An aspartate on a short loop, with a glutamate beside it and another on the next helix, marks the acidic end of a binding site on the UPF0122 protein EII17_02085 from Eubacteriales. From there the site runs across helices bearing several hydrophobic side chains.

Target sequence: MEDFVRKSLLFDFYGELLTERQREVYRKYHAEDLSLGEIAEEYQVSRQAIYDLLKRCDKQLENYEQRLQLLSRFAAQKEKILQIRRLAEMQHSPEMTAIFKLTSEILDEL

Starting minibinder, 81 residues: LVEELAPMFYSFSEGVRIEGKALASAGLKKEAKRFVRASRVEFKKMMKKYIFYFPNPKDTRKIAKFFDEVVAEIEEIIAAN

Co-folded model of the target and the binder:
Amino acid sequence: MEDFVRKSLLFDFYGELLTERQREVYRKYHAEDLSLGEIAEEYQVSRQAIYDLLKRCDKQLENYEQRLQLLSRFAAQKEKILQIRRLAEMQHSPEMTAIFKLTSEILDEL
Amino acid sequence: LVEELAPMFYSFSEGVRIEGKALASAGLKKEAKRFVRASRVEFKKMMKKYIFYFPNPKDTRKIAKFFDEVVAEIEEIIAAN
């Protein structure tokens, strides 16, 4: 999994556990693609201060995942549903078509 | 659906190349920078949405590398102007 995708998913699961300022900075950098310099100027701090804050956030989000495993469990569930859908696609019966549709609906809701 | 996902990412990246290089080459530096940022934001959203549809991480790594190369080409033109 690409690192920027992993960080975005961890933020979805655990971002509420960060401070409001940490969430704002993390979102600006990772989701909105602002540079360290742009964020530093906005908050009137050094680029190093923004970098250090982002690194602390990375570590905190990974620590939550290490303990709670919400992303890992979500990923495992999605992989199983995708496998079921692939198996249903290999046969062309009304039952397998219904299974394909149901698994597709579940994937869209997750 | 899965067989169409990789081509979708490459088509998106190629569209970004064409428009981004046109803006940068025309000397529209601010517009080119805004376009690159918006394109990067959209690329990240797409990759996040579809990441689990790619069982082989090599495929998503190649897609991301291709997009990064496109952005680098545009940014080089911006810097030259």

Every structure and binding outcome described here is a computed prediction, not a measurement.

That aspartate is the target's Asp33, and the binder meets the site mainly through helix 2. Each trial makes replacements in the template, the best binder so far, and is compared with it.

Problem: What do R37N, K44V, K48Y and F52V, all in helix 2, do to the starting design?

Solution: They are predicted to weaken binding greatly, leaving no reliable placement on the target. The first three remove salt bridges to the target's Glu38, Asp33 and Asp12, respectively, while F52V takes an aromatic ring out of a largely hydrophobic patch. The effects cannot be separated here.

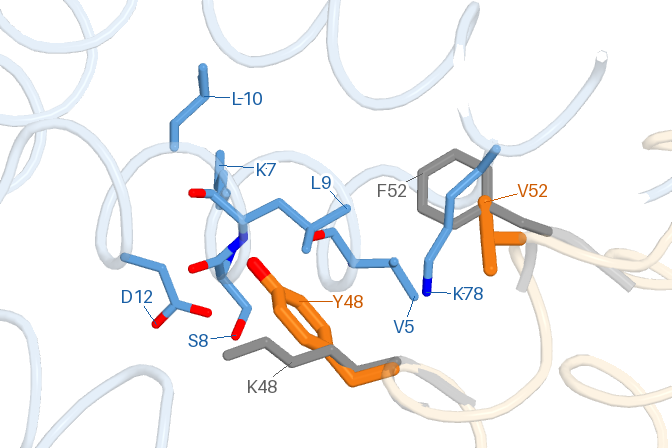
F52V and K48Y are laid onto the template's pose, with old side chains gray, new ones orange, and target residues including Ser8, Leu9, Asp12 and Lys78 blue. In every panel, a dashed line is a polar contact in that particular model; the text goes by what most predictions agree on, which may be fewer bonds.

Problem: How does the template fare with R37H and V41R in helix 2, plus P57Y and R61N in helix 3?

Solution: It is far less likely to bind, by the model, and no trustworthy complex emerges. In the template, Arg37 pairs with the target's Glu38, Val41 rests against its Glu32, and Pro57 and Arg61 lie by its Glu2. Histidine, shorter and mostly neutral, probably cannot keep that salt bridge, though any of the replacements may contribute.

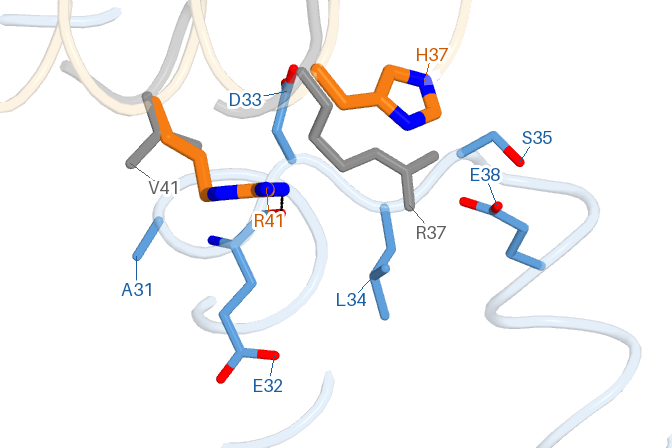
V41R and R37H are shown near the target's Glu32, Asp33 and Glu38.

Problem: What follows from F52V alone?

Solution: Predicted binding weakens sharply, and the binder has no well-defined position. Its Phe52 normally nestles among the target's Met1, Leu9, Phe74, Ala75 and Lys78. Valine is also hydrophobic, but its short, branched side chain probably cannot span this patch.

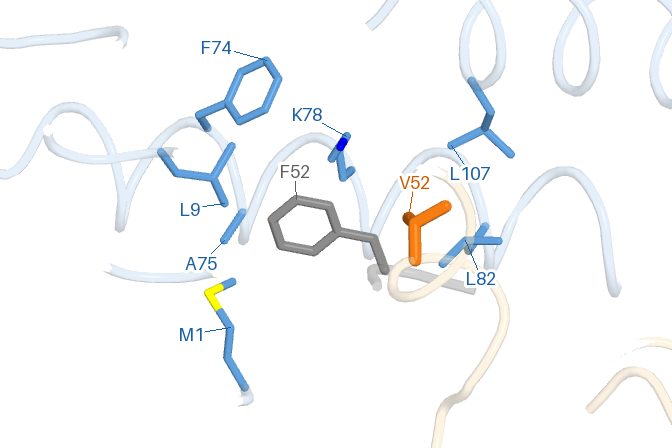
F52V is shown among target residues including Met1, Leu9, Phe74, Ala75 and Lys78.

Problem: Helix 2 receives R40Q, M47V, K48F and F52L. What is the effect?

Solution: The model finds binding much less likely and cannot place the variant with confidence. The charges that pair binder Arg40 with target Asp33 and binder Lys48 with target Asp12 are gone. The binder's Met47, which covers target Phe4 and Val5, and its Phe52 both shrink, so packing may suffer too.

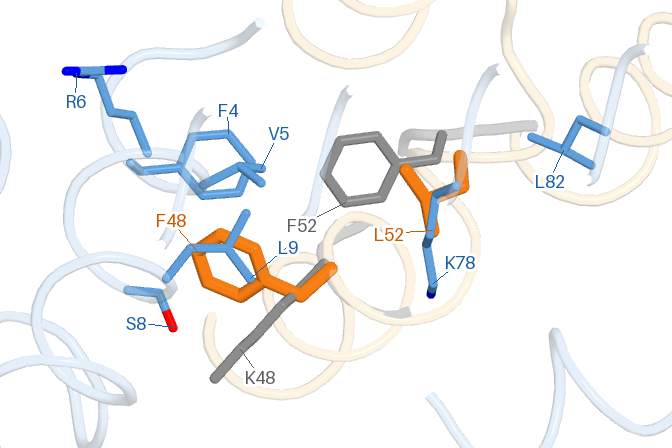
F52L and K48F are overlaid on the template's pose near the target's Val5, Ser8, Leu9 and Lys78.

Problem: What comes of R37T and R40A in helix 2 with P57F and A64E in helix 3?

Solution: A large loss of binding is predicted, with no dependable bound structure. Both arginines that engage the target's Asp33 and Glu38 disappear. A64E also puts an acid where alanine touches the target's Glu2, which may add repulsion.

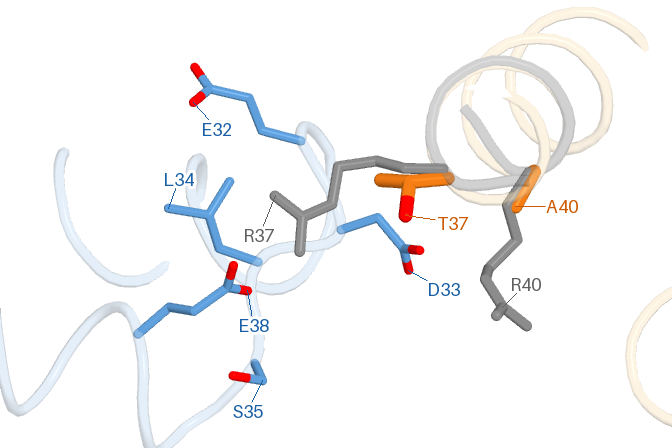
R37T and R40A are laid onto the template's pose beside the target's Asp33 and Glu38.

Problem: How do L1I at the binder's amino terminus and R37K, M47A and Y53N in helix 2 affect it?

Solution: The variant is less likely to bind, by the model, although it still docks. Binder Lys37 keeps the salt bridge to target Glu38 but lacks arginine's hydrogen bond to the backbone of target Asp33. Binder Ala47 touches target Phe4 but no longer Val5. Position 53 still meets target Leu82, while position 1 loses a glancing contact with target Arg85. Shorter reach at 37 and 47 is a plausible cause.

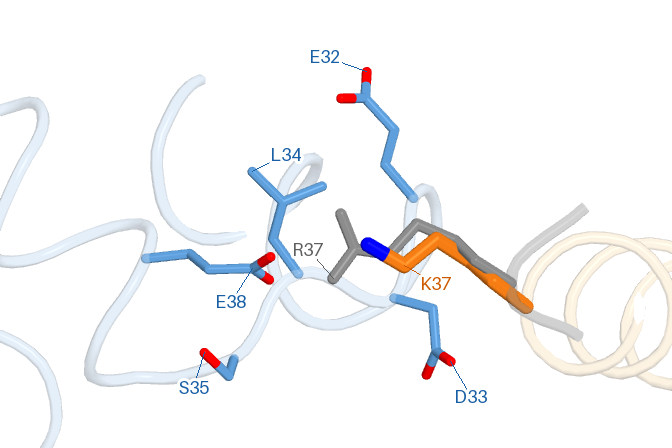
R37K is shown with the target's Glu32, Asp33, Leu34, Ser35 and Glu38.

Problem: What happens with R37H, R40Q and K44T in helix 2 and R61L in helix 3?

Solution: Binding is predicted to weaken severely, and the binder's position becomes uncertain. The helix 2 replacements strip away the basic cluster around the target's Asp33 and Glu38, probably leaving those acids without partners. Binder Arg61 bonds to target Glu2 through its backbone, so its side chain may matter less.

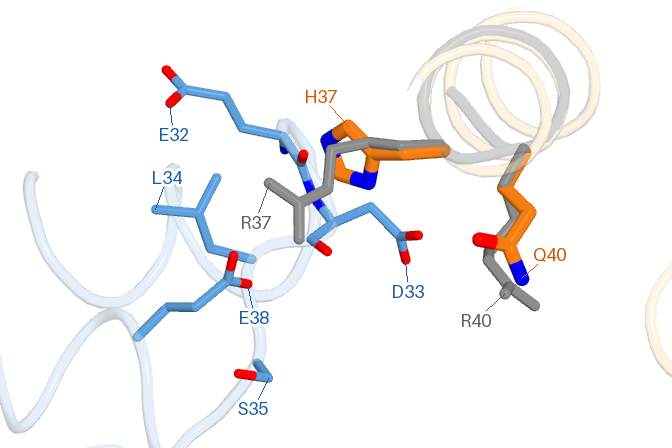
R37H and R40Q are superimposed on the template's pose near the target's Glu32, Asp33 and Glu38.

Problem: Where do R37K, K44E, M47I and Y53E, all in helix 2, leave the design?

Solution: It is far less likely to bind, by the model, which settles on no clear arrangement. Binder Lys44 normally lies against target Phe4, hydrogen-bonds to the backbone of target His30 and pairs with target Asp33, which glutamate would probably repel. The other replacements, including an acid facing target Leu82, may share the blame.

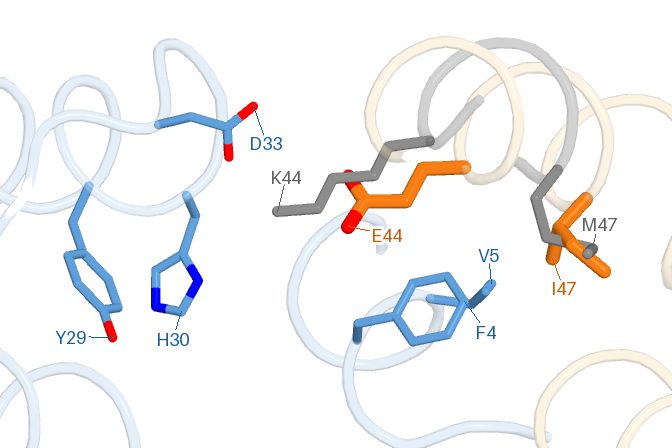
K44E and M47I are shown beside the target's Phe4, Val5, His30 and Asp33.

Problem: What does the single replacement E75R in helix 3 do?

Solution: It is predicted to strengthen binding, and this variant becomes the template. Neither glutamate nor arginine here makes a lasting contact with the target, so the contacts do not explain the gain.

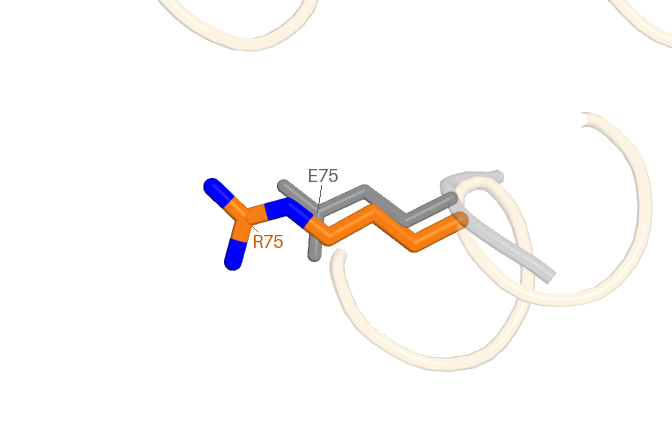
E75R is shown with no target residue close enough to draw.

Problem: What results from I18K in helix 1, K30L in helix 2, and R61H and K65E in helix 3?

Solution: The variant is much more likely to bind, by the model, and all four replacements are carried forward. Binder His61 keeps the backbone hydrogen bond to target Glu2, while positions 18, 30 and 65 have no stable target contact before or after. The binder's unchanged Lys48 gains packing against target Val5. The helices may settle slightly differently, but no single replacement can take the credit.

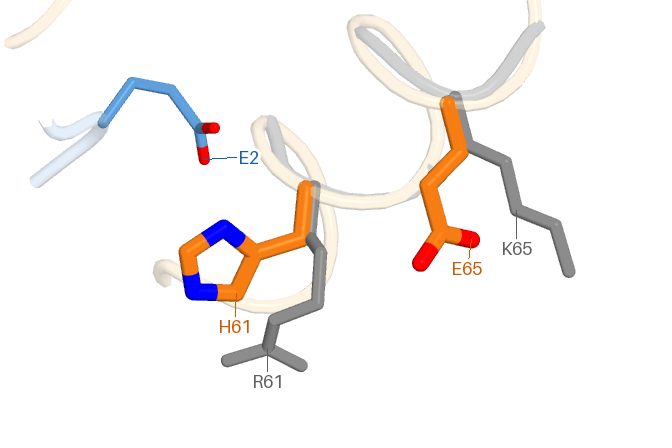
R61H and K65E are shown with the target's Glu2.

Problem: How does the template respond to F43W, K44G, K48H and I51V in helix 2?

Solution: Predicted binding weakens steeply, with no convincing complex. The binder gives up the lysines that pair with the target's Asp33 and Asp12, and glycine may also loosen the helix. Its Phe43 and Ile51, which touch target Phe4 and Val5 respectively, change size as well.

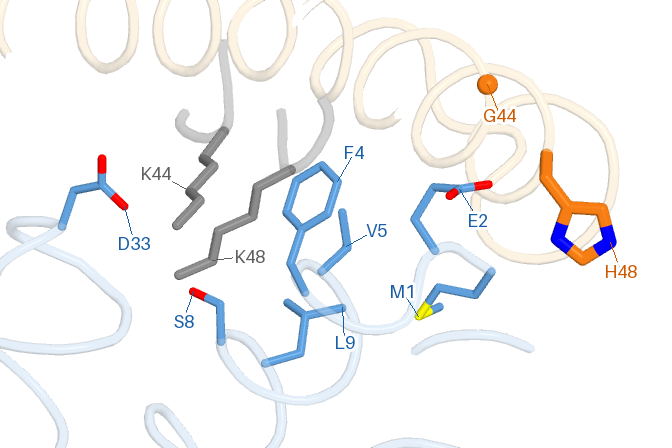
K48H and K44G are laid onto the template's pose near the target's Phe4, Val5, Ser8 and Asp33.

Problem: What is the effect of V41A and K48E in helix 2 with T60S and A64V in helix 3?

Solution: By the model, binding becomes far less likely, and the docking is unresolved. Binder Lys48 lies along the target's Val5, Ser8 and Leu9, hydrogen-bonds to that serine and pairs with its Asp12, so glutamate probably turns attraction into repulsion. V41A trims a side chain touching target Glu32, while the template's Thr60 and Ala64 only graze target Glu2.

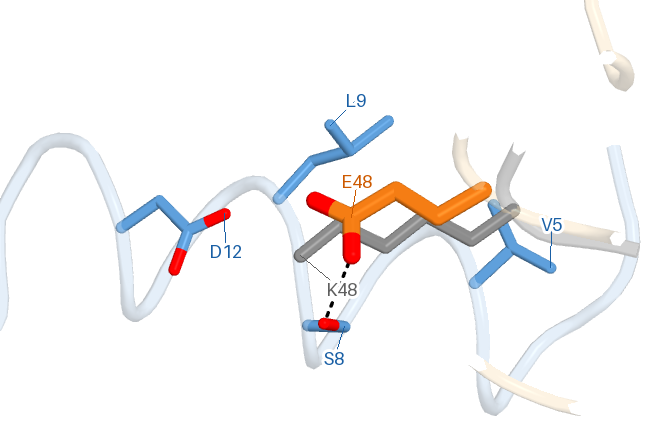
K48E is shown with the target's Val5, Ser8, Leu9 and Asp12.

Problem: What follows from S11G in helix 1, L28K in a loop, and K58D and F66Y in helix 3?

Solution: Together they are predicted to strengthen binding, and they join the template. None of these positions touches the target consistently, before or after. An effect on the binder's own fold is possible, but the contacts offer no explanation.

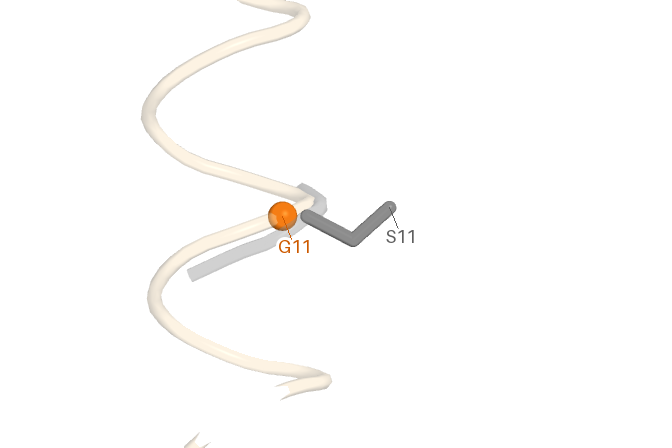
S11G is shown without target residues, as none lies near enough.

Problem: What does M47E in helix 2 do by itself?

Solution: It greatly weakens predicted binding. Binder Glu47 still lies against the target's Phe4 and Val5, as methionine does, but brings its negative charge close to target Glu2. The binder also loses Phe43's contact with target Phe4, Lys48's with target Val5, and His61's hydrogen bond to target Glu2. Repulsion and the cost of holding a charge against nonpolar side chains probably unsettle the surrounding interface.

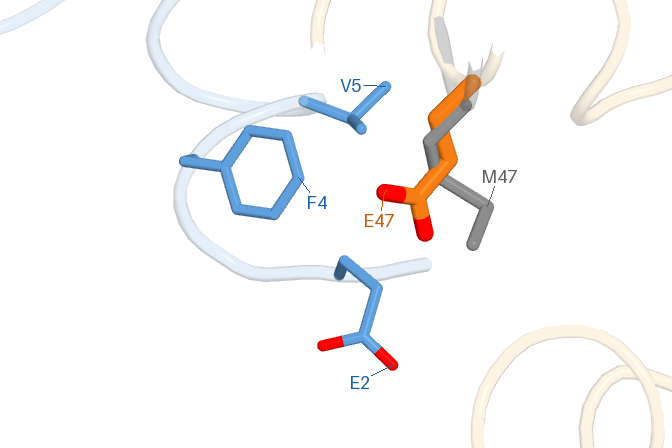
M47E is shown beside the target's Glu2, Phe4 and Val5.

Problem: Helix 2 takes R37K, R40L, K44G and F52L. How does the design fare?

Solution: It is much less likely to bind, by the model, and cannot be positioned reliably. R40L and K44G remove the salt-bridge partners of target Asp33, and F52L offers less surface to the patch around target Phe74. Both ends of the interface probably suffer, so leucine's own effect remains unknown.

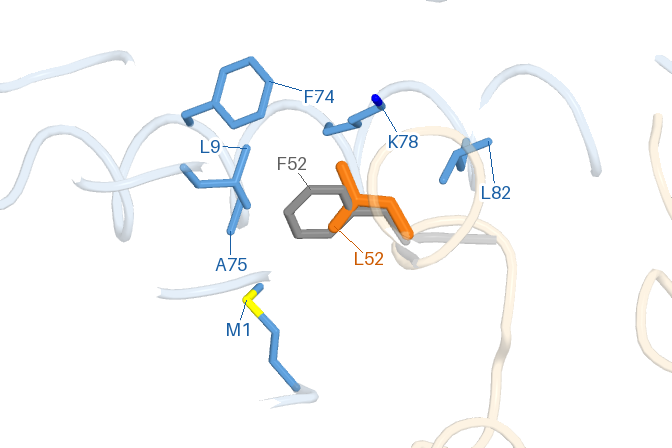
F52L is overlaid on the template's pose among the target's Met1, Leu9, Phe74 and Lys78.

Problem: What comes of R37F, K49E and F52W in helix 2 with A64G in helix 3?

Solution: Much weaker binding is predicted, with no credible bound arrangement. Phenylalanine at 37 cannot form a salt bridge with target Glu38, and tryptophan may be too bulky for the space that binder Phe52 fills. Binder Lys49 only brushes target Lys78, and binder Ala64 rests on target Glu2, but their replacements could also contribute.

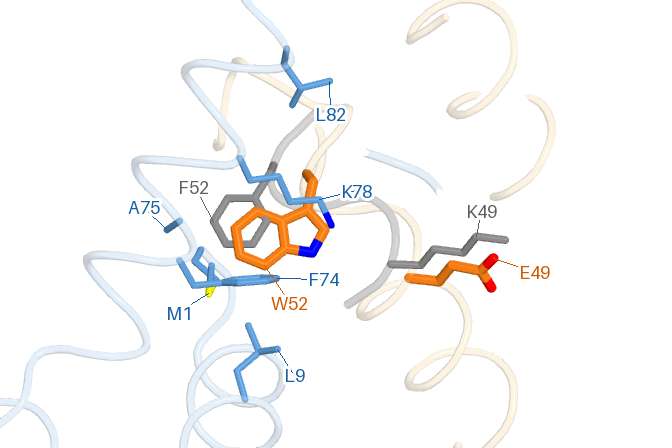
F52W and K49E are shown near the target's Leu9, Phe74, Lys78 and Leu82.

The best design overall carries S11G, I18K, L28K, K30L, K58D, R61H, K65E, F66Y and E75R. By the model, it is far more likely to bind than the starting design, and its interface is predicted with confidence.

Final sequence: LVEELAPMFYGFSEGVRKEGKALASAGKKLEAKRFVRASRVEFKKMMKKYIFYFPNPDDTHKIAEYFDEVVAEIREIIAAN

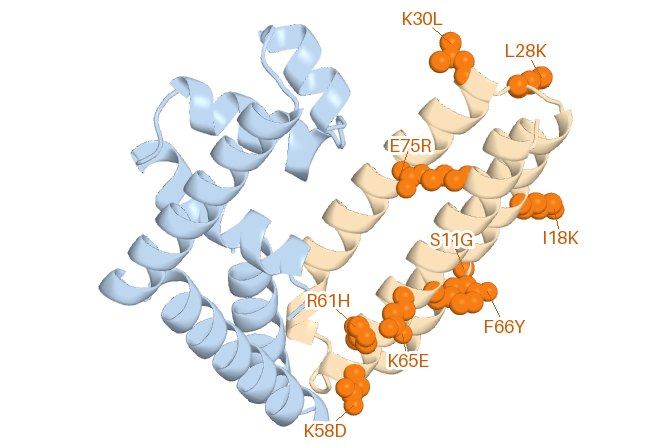
The whole final complex shows the target in pale blue, the binder in pale orange, and side chains that differ from the start as orange spheres.

Against this target, the predictions favor a helix that combines long basic side chains with closely fitted hydrophobic ones. The binder's Arg37, Arg40 and Lys44 serve the target's acidic Asp33 and Glu38, and its Lys48 reaches target Ser8 and Asp12, though these positions are tested only in combination. Single replacements give the clearest support for Phe52, whose ring sits by target Leu9 and Phe74, and for the uncharged Met47 over target Phe4 and Val5. The binder's Val41, Phe43, Ile51, Tyr53 and Ala64 complete the packing, and its backbone at 61 bonds to target Glu2 with either arginine or histidine in place.

The predictions disfavor a small side chain at 52, an acid at 47, and combinations that remove or reverse the interface's positive charges. They favor keeping the contact face of helix 2 intact and seeking gains at the edge of the interface or away from it.